# Shaping a minibinder against a bacterial TIR domain

The binder covers a largely helical face of a toll/interleukin-1 receptor (TIR) domain-containing protein from Pseudonocardiaceae. Methionine, leucine, histidine and phenylalanine side chains form a mostly nonpolar patch there, bordered by proline-containing loops and several acidic residues.

Target sequence: MARVYEYDVFISYHREGTMVPAWVRNHFYPRLSALLNEQLDYEAKVFFDGNVQTGGKWPVMLRDALRRARVLVPVCSPKYFMNEWCLAEWHSMARREEVARVGPQGLIYPVIFNDSKSFPQFAHDRRMHSLKEWNSPYPQFQDSLQYLDFHREVERIAEELVDLVGQAPQWRPDWPLDMPEPGPPGPSHLPRL

Starting binder, 63 residues: DDDDIDEQMRRFQRFFGRRFNNEDDRGRSPWTRRFREDILEYFEDYRRERRRRGGDDRRRRRR

Computed backbone of the complex, before any changes:
Amino acid sequence: MARVYEYDVFISYHREGTMVPAWVRNHFYPRLSALLNEQLDYEAKVFFDGNVQTGGKWPVMLRDALRRARVLVPVCSPKYFMNEWCLAEWHSMARREEVARVGPQGLIYPVIFNDSKSFPQFAHDRRMHSLKEWNSPYPQFQDSLQYLDFHREVERIAEELVDLVGQAPQWRPDWPLDMPEPGPPGPSHLPRL
Amino acid sequence: DDDDIDEQMRRFQRFFGRRFNNEDDRGRSPWTRRFREDILEYFEDYRRERRRRGGDDRRRRRR
């Protein structure tokens, strides 16, 4: 319903590259969705824009999804913090934390895809969960022994996200939302591996 | 490459710079001001590091 949260988690990632979008589509989104769903007593809803149907009003749908998401999960890399849309997603959610005076866990759960360069200072103010040891975007990664550890890591992330989701403030139609125009590239432009 | 980073910085400044050009307008959230400053510093550091490494260099031929 338009007047309540629709998503428990919004995955925020740099859409214009090749490696991060493929990793999110092939591995992180499917694993997180399944494991979060096992942790909640209702059907988990995770927003990933690769599932947006062709022909939809993409920028409107993205803005609506963010406004109606409880928690933001940034997939952090050096390019994430250079992308104006990603920064706006983080900023909008941080403004929500400020306006709603949420507790110390906040509404932003960052994961590290790649930290070959130090991130901006505001990101260091948050505990981040590193997934850089398991950041292979290729579908064949799921057949590796390393995937077992990846599964355990995402399971731990899901357990921690349940706490943040449960502490999300009551939904408000006027949550701060300042996004650039035009919107980010649509899902039909996402690279494949 | 430097051109891609410069473009990304320009996009950031167009969007966030307009909203934060006047401290008074956006000064109701000191966090937003620090957010902008952190990002601008991040772009400058990244650009500086790329020049040193791609430079090897003293180079400058492409600007």

All structures here are modelled, and every verdict on binding is a prediction drawn from them, not a measurement.

The binder starts with two helices against this surface. From helix 1, Phe12, Phe15 and Phe16 cover the target around Leu87 and Pro180. From helix 2, Trp31, Phe35, Ile39 and Tyr42 run from the target's Ala94 past Phe122 to Pro78. Each step modifies the best design so far, and its changes carry forward only if it does better.

## Step 1: Phe15 and Phe35

With p.Phe15Tyr and p.Phe35Leu, the modelled interface deteriorates. Tyr15 keeps target Pro180 but loses Asp178 and Met179, while Leu35 keeps target His91 and Phe122 but no longer reaches Leu87. Both helices give up packing, so either change could be responsible.

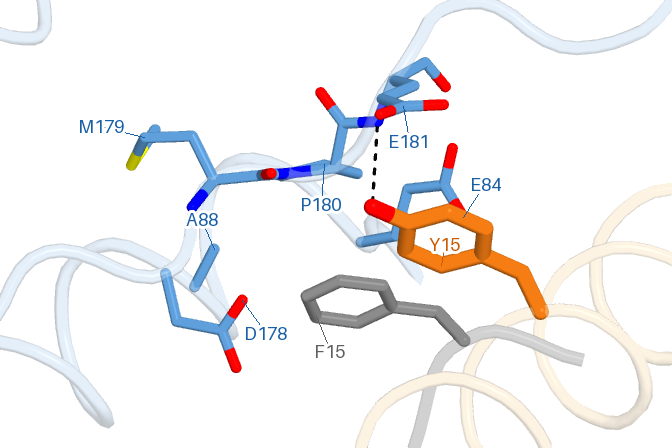
The p.Phe15Tyr change, with the old side chain gray, the new one orange, and target residues including Asp178, Met179 and Pro180 blue. Here and below, any dashes link polar atoms that lie close in one sampled model; only those that persist from model to model count as bonds in the text.

## Step 2: Phe12 and Phe43

Combining p.Phe12Arg and p.Phe43Gly is expected to reduce affinity sharply. The two rings rested on target Leu87 and Met82, respectively. Now the binder sits differently, with Arg12 grazing target Trp58 and Gly43 hardly reaching Met82. Trading two hydrophobic contacts for a charge and a helix-weakening glycine probably undermines the original arrangement.

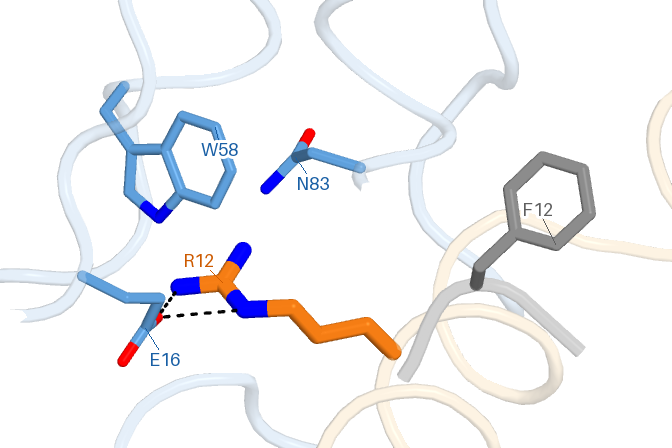
The p.Phe12Arg change near target Glu16, Trp58 and Asn83, with the old binder superimposed on the new pose.

## Step 3: Trp31 and Ile39

After p.Trp31Leu and p.Ile39Thr, the modelled interface improves, and both are kept. Trp31 lay against target Trp90, His91, Ala94 and Phe122, whereas leucine settles against Ala94, Arg95 and Glu98. Thr39 retains target Leu87 but releases Pro120 and Phe122. Smaller side chains may let helix 2 seat more comfortably, though the contacts alone do not explain the gain.

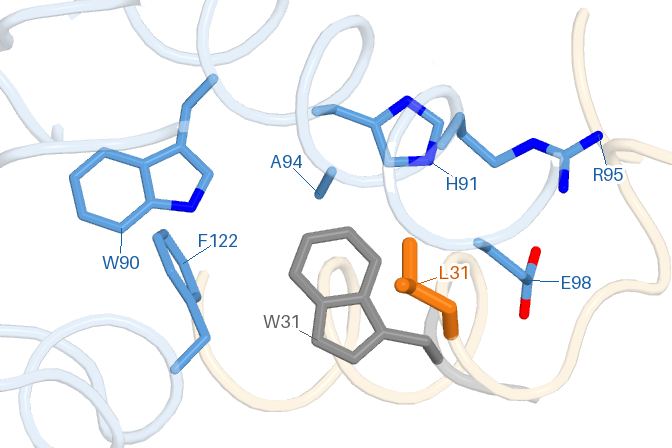
The p.Trp31Leu change among target Trp90, His91, Ala94, Arg95, Glu98 and Phe122.

## Step 4: Phe15, Asp38 and Tyr42

Together, p.Phe15Tyr, p.Asp38Ala and p.Tyr42Leu are expected to reduce affinity greatly. The binder cannot be placed reliably, so only the old contacts offer clues. Asp38 and Tyr42 hydrogen-bonded to the target backbone at Phe122 and Pro78, respectively, and the tyrosine ring lay between target Phe81 and Pro120. Disturbing both sites along with Phe15 plausibly removes too much support.

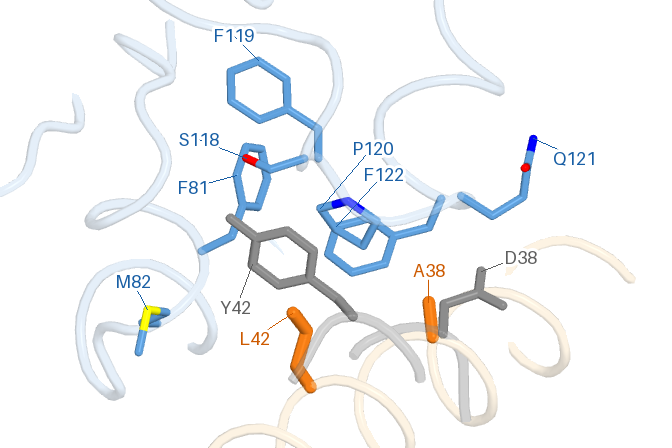
The p.Tyr42Leu and p.Asp38Ala changes beside target Phe81, Met82 and Ser118 through Phe122.

## Step 5: Thr39 and Phe43

With p.Thr39Asp and p.Phe43Leu, the modelled interface deteriorates severely, leaving no dependable binding geometry. Thr39 had touched target Leu87, and Phe43 target Met82. Burying a carboxylate beside leucine is likely costly, but that cannot be separated from the loss of the ring.

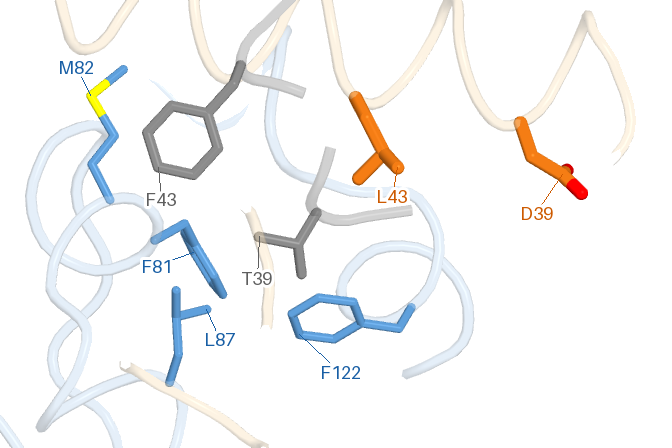
The p.Thr39Asp and p.Phe43Leu changes, laid onto the earlier pose, near target Phe81, Met82, Leu87 and Phe122.

## Step 6: Phe15 and Phe16

Introducing p.Phe15Met and p.Phe16Leu leaves predicted affinity about the same. Met15 holds target Ala88 and Pro180 while losing Asp178 and Met179, and Leu16 gives up target His91. Neither ring seems indispensable when a hydrophobic side chain replaces it.

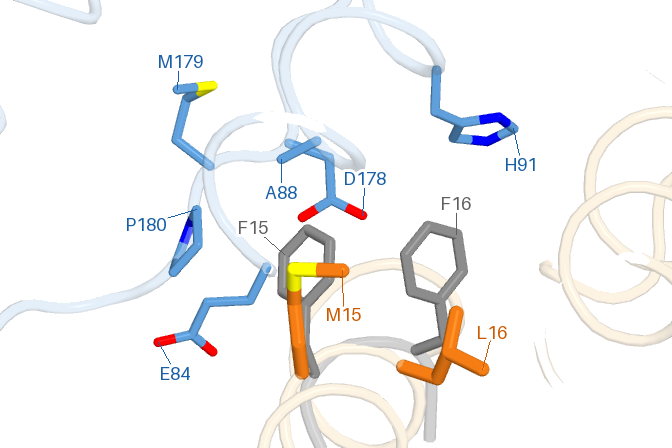
The p.Phe15Met and p.Phe16Leu changes near target Ala88, His91, Asp178 and Pro180.

## Step 7: Arg26 and Asp38

Under p.Arg26Gln and p.Asp38Asn, the modelled interface holds steady. Gln26 removes a positive charge near target Arg95, but also most of the packing there. Asn38 preserves the contact with target Gln121 and the hydrogen bond to the Phe122 backbone, suggesting that this position can do without a charge.

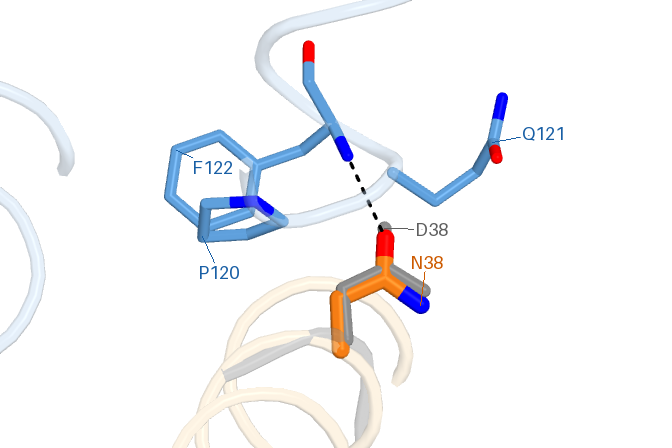
The p.Asp38Asn change beside target Pro120, Gln121 and Phe122.

## Step 8: Asp4 and Phe15

The pair p.Asp4Glu and p.Phe15Trp is expected to enhance affinity and joins the best design so far. Asp4 had no stable partner, but the longer glutamate forms a salt bridge with target Lys79. Trp15 keeps target Ala88, Asp178 and Pro180, loses Met179, and adds a hydrogen bond to the Asp178 backbone. An indole offers both a broad face and a donor, which may suit this loop.

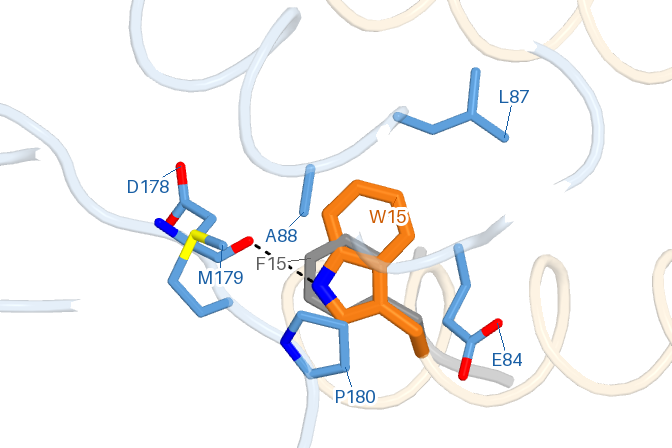
The p.Phe15Trp change among target Ala88, Asp178, Met179 and Pro180.

## Step 9: Arg28 and Phe35

When p.Arg28Asp accompanies p.Phe35Trp, the modelled interface deteriorates. Binder residue 28 has no lasting target contact in either form. Trp35 retains target Leu87, His91 and Phe122 and even hydrogen-bonds to the Leu87 backbone, but binder Trp15 loses its packing against Asp178. The larger ring may disturb the neighbouring fit.

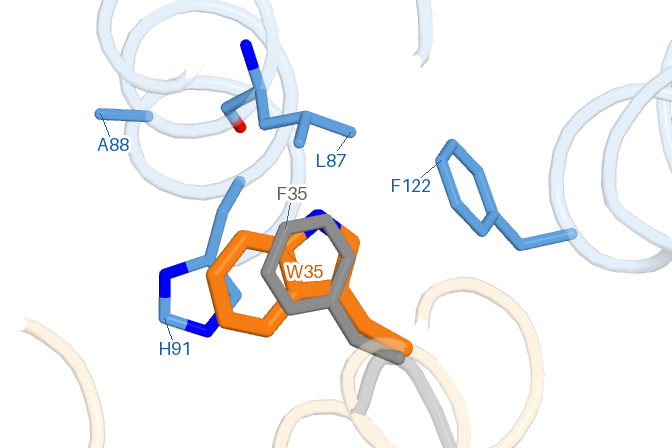
The p.Phe35Trp change beside target Leu87, Ala88, His91 and Phe122.

## Step 10: Glu4 and Ile5

Making p.Glu4Asp and p.Ile5Leu has little effect on predicted affinity. Leu5 meets target Met82 as isoleucine did, while Asp4 loses the bridge to target Lys79. That bridge appears to matter little, which points to Trp15 as the likelier contributor in step 8.

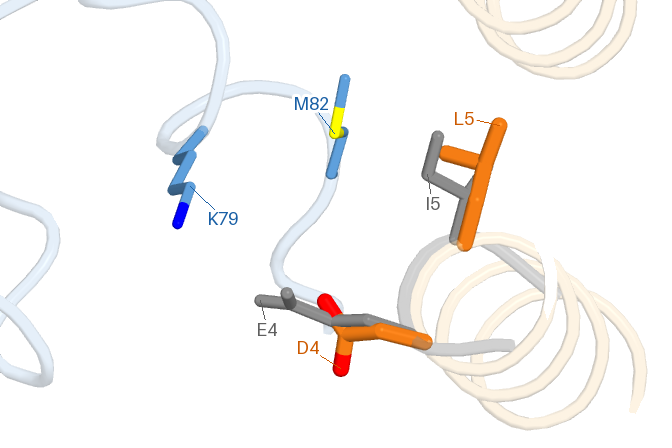
The p.Ile5Leu and p.Glu4Asp changes near target Lys79 and Met82.

## Step 11: Arg18 and Tyr42

The changes p.Arg18His and p.Tyr42Arg are expected to reduce affinity. His18 loses only a glancing contact with target Glu181. Arg42 hydrogen-bonds to target Ser118 and stays against Pro120, but abandons Pro78, Phe81, Met82 and Phe119. The new polar bonds apparently cannot replace a ring in this mostly nonpolar pocket.

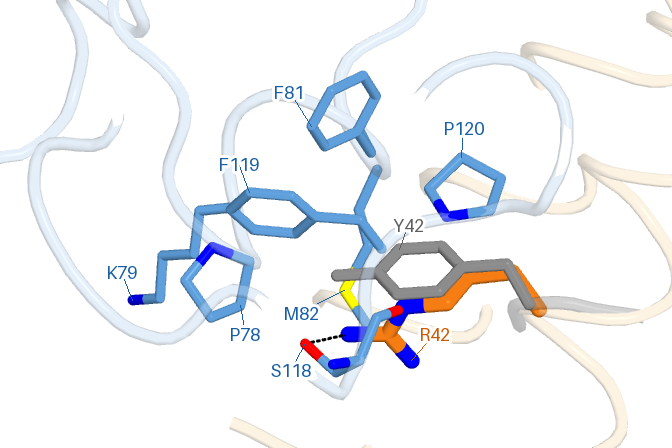
The p.Tyr42Arg change among target Pro78, Phe81, Met82, Ser118 and Pro120.

## Step 12: Gln8, Arg28 and Ser29

With p.Gln8Ala, p.Arg28Pro and p.Ser29Thr, the modelled interface improves, and all three carry forward. Ala8 still touches target Met82, Pro28 stays clear of the target, and Thr29 loses serine's hydrogen bond to target Glu98. Elsewhere, binder Arg34 gains a salt bridge to Asp125. Alanine may stabilize helix 1 and proline may stiffen the loop, but no single change can be credited.

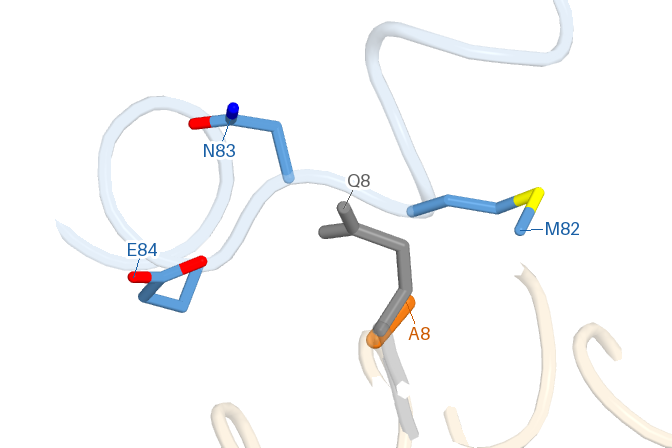
The p.Gln8Ala change beside target Met82, Asn83 and Glu84.

## Step 13: Arg26 and Tyr42

After p.Arg26Val and p.Tyr42Phe, predicted affinity is essentially unchanged. Binder residue 26 has no steady partner before or after. Phe42 loses the hydrogen bond to target Pro78 yet keeps all of tyrosine's packing partners, so the ring seems to matter more than the hydroxyl.

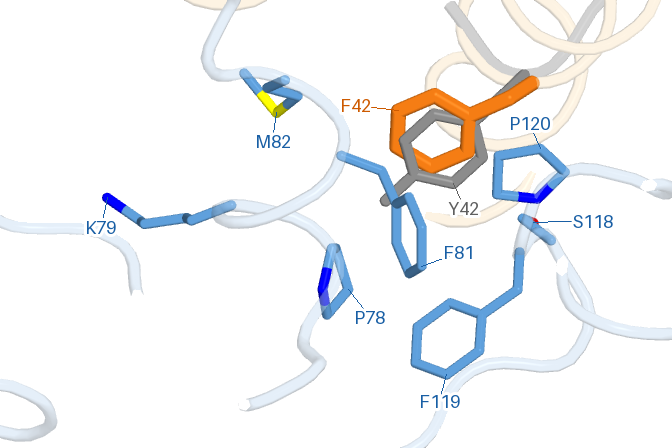
The p.Tyr42Phe change among target Pro78, Phe81, Met82, Phe119 and Pro120.

## Step 14: Glu4, Arg11 and Asp45

The set p.Glu4Asp, p.Arg11Ile and p.Asp45Thr leaves the modelled interface about level. The bridge to target Lys79 disappears again, Ile11 takes over arginine's contact with target Glu84, and Thr45 draws back from target Ser118. These positions look permissive.

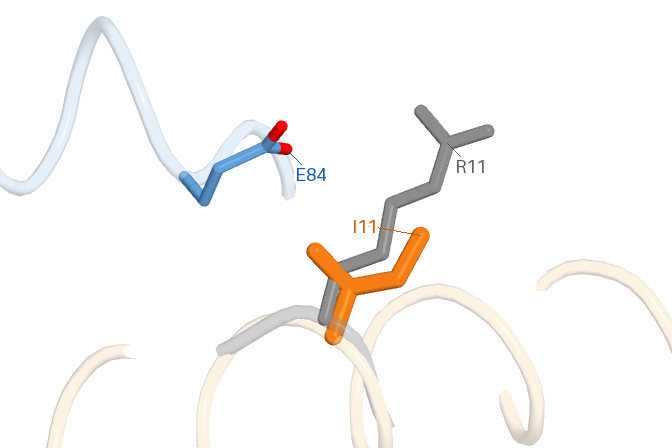
The p.Arg11Ile change next to target Glu84.

## Step 15: Arg11 and Tyr46

Pairing p.Arg11Asn with p.Tyr46Leu is expected to leave affinity much as it is. Asn11 still meets target Glu84, and Leu46 keeps target Met82 while losing Pro78. A smaller hydrophobic residue appears sufficient at binder position 46.

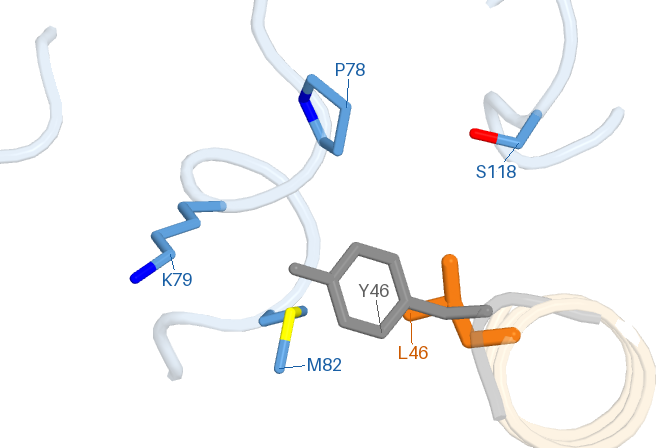
The p.Tyr46Leu change near target Pro78, Lys79, Met82 and Ser118.

## Step 16: Arg19 and Phe35

Following p.Arg19Trp and p.Phe35Ile, the modelled interface deteriorates. Trp19 keeps target Asp178 and reaches His91, which binder Phe20 now loses. Ile35 holds target His91 and Phe122 but misses Leu87, as leucine did in step 1. The repetition suggests that aliphatic side chains fill this site poorly, although Trp19 may share the blame.

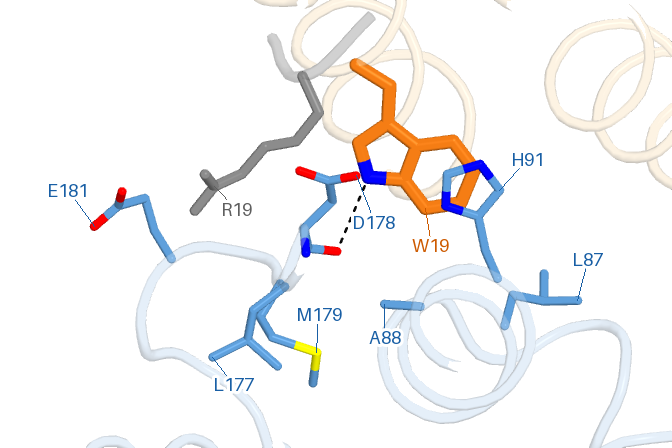
The p.Arg19Trp change near target His91, Leu177, Asp178 and Met179.

## Step 17: Phe20, Arg34 and Phe35

Applying p.Phe20Met, p.Arg34Ile and p.Phe35Tyr is expected to reduce affinity substantially. Met20 loses the ring's contacts with target His91, Arg95 and Asp178, and Ile34 cannot bridge to target Asp125. Tyr35 trades target Leu87 for Trp90. The bridge also vanishes in steps 13 and 15 at little cost, so disrupted packing is the likelier cause.

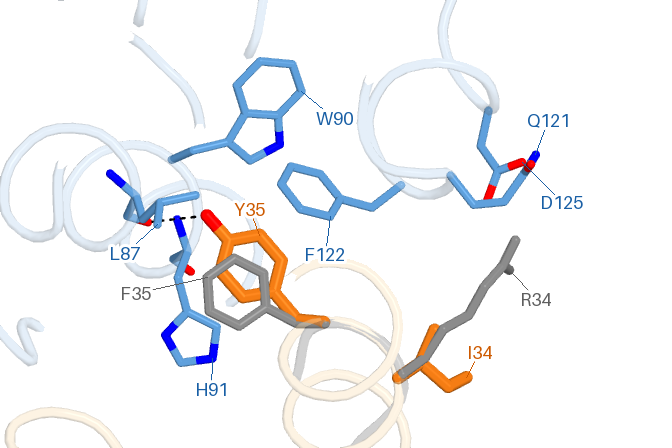
The p.Phe35Tyr and p.Arg34Ile changes beside target Leu87, Trp90, His91, Phe122 and Asp125.

## Step 18: Arg11 and Phe35

With p.Arg11Ala and p.Phe35Ala, the modelled interface deteriorates drastically, and the binder's placement becomes uncertain. Arg11, which lay against target Glu84, has tolerated other replacements. Suspicion therefore falls on Ala35, whose methyl group could hardly span target Leu87, His91 and Phe122 as the ring did.

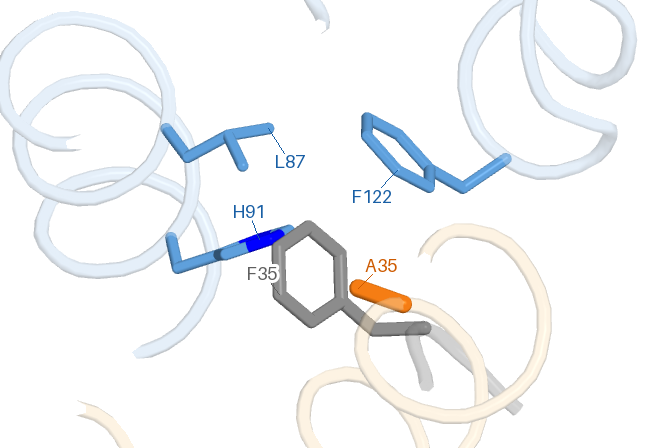
The p.Phe35Ala change among target Leu87, His91 and Phe122.

## The resulting design

The best design overall comes from step 12, and its confidently modelled interface is greatly improved over the start. It carries p.Asp4Glu, p.Gln8Ala, p.Phe15Trp, p.Arg28Pro, p.Ser29Thr, p.Trp31Leu and p.Ile39Thr.

Final binder: DDDEIDEAMRRFQRWFGRRFNNEDDRGPTPLTRRFREDTLEYFEDYRRERRRRGGDDRRRRRR

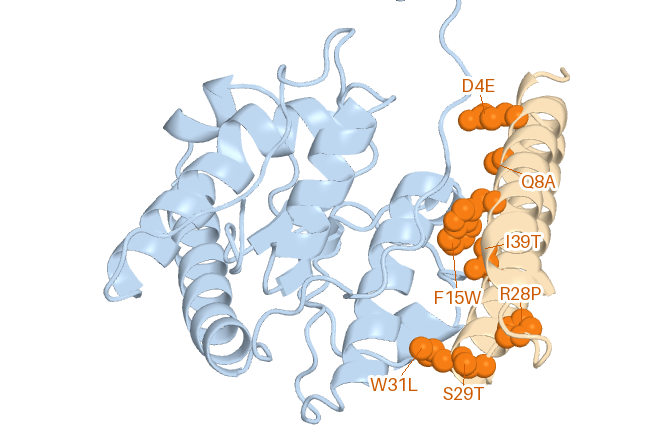
The final complex, with the target pale blue, the binder pale orange, and side chains that differ from the start as orange spheres.

## What this target wants from a binder

The predictions favor two aromatic anchors on helix 2. Binder position 35 prefers phenylalanine against target Leu87, His91 and Phe122. Every replacement fares worse, although each comes with other changes. Position 42 accepts tyrosine or phenylalanine in the pocket lined by target Pro78, Phe81, Met82 and Pro120.

Around these anchors, the favored binder has tryptophan at 15 against the target's Asp178 loop, and aspartate or asparagine at 38 to hydrogen-bond to the target's Phe122 backbone. It pairs leucine at 31 with threonine at 39, and retains phenylalanines at 12, 20 and 43, whose individual contributions remain unresolved. Binder positions 4, 11, 26, 45 and 46 are more forgiving, and the salt bridges at the rim seem optional.

The predictions argue against placing charges at binder positions 12, 39 or 42, putting glycine at 43, and giving up nonpolar packing in exchange for extra hydrogen bonds.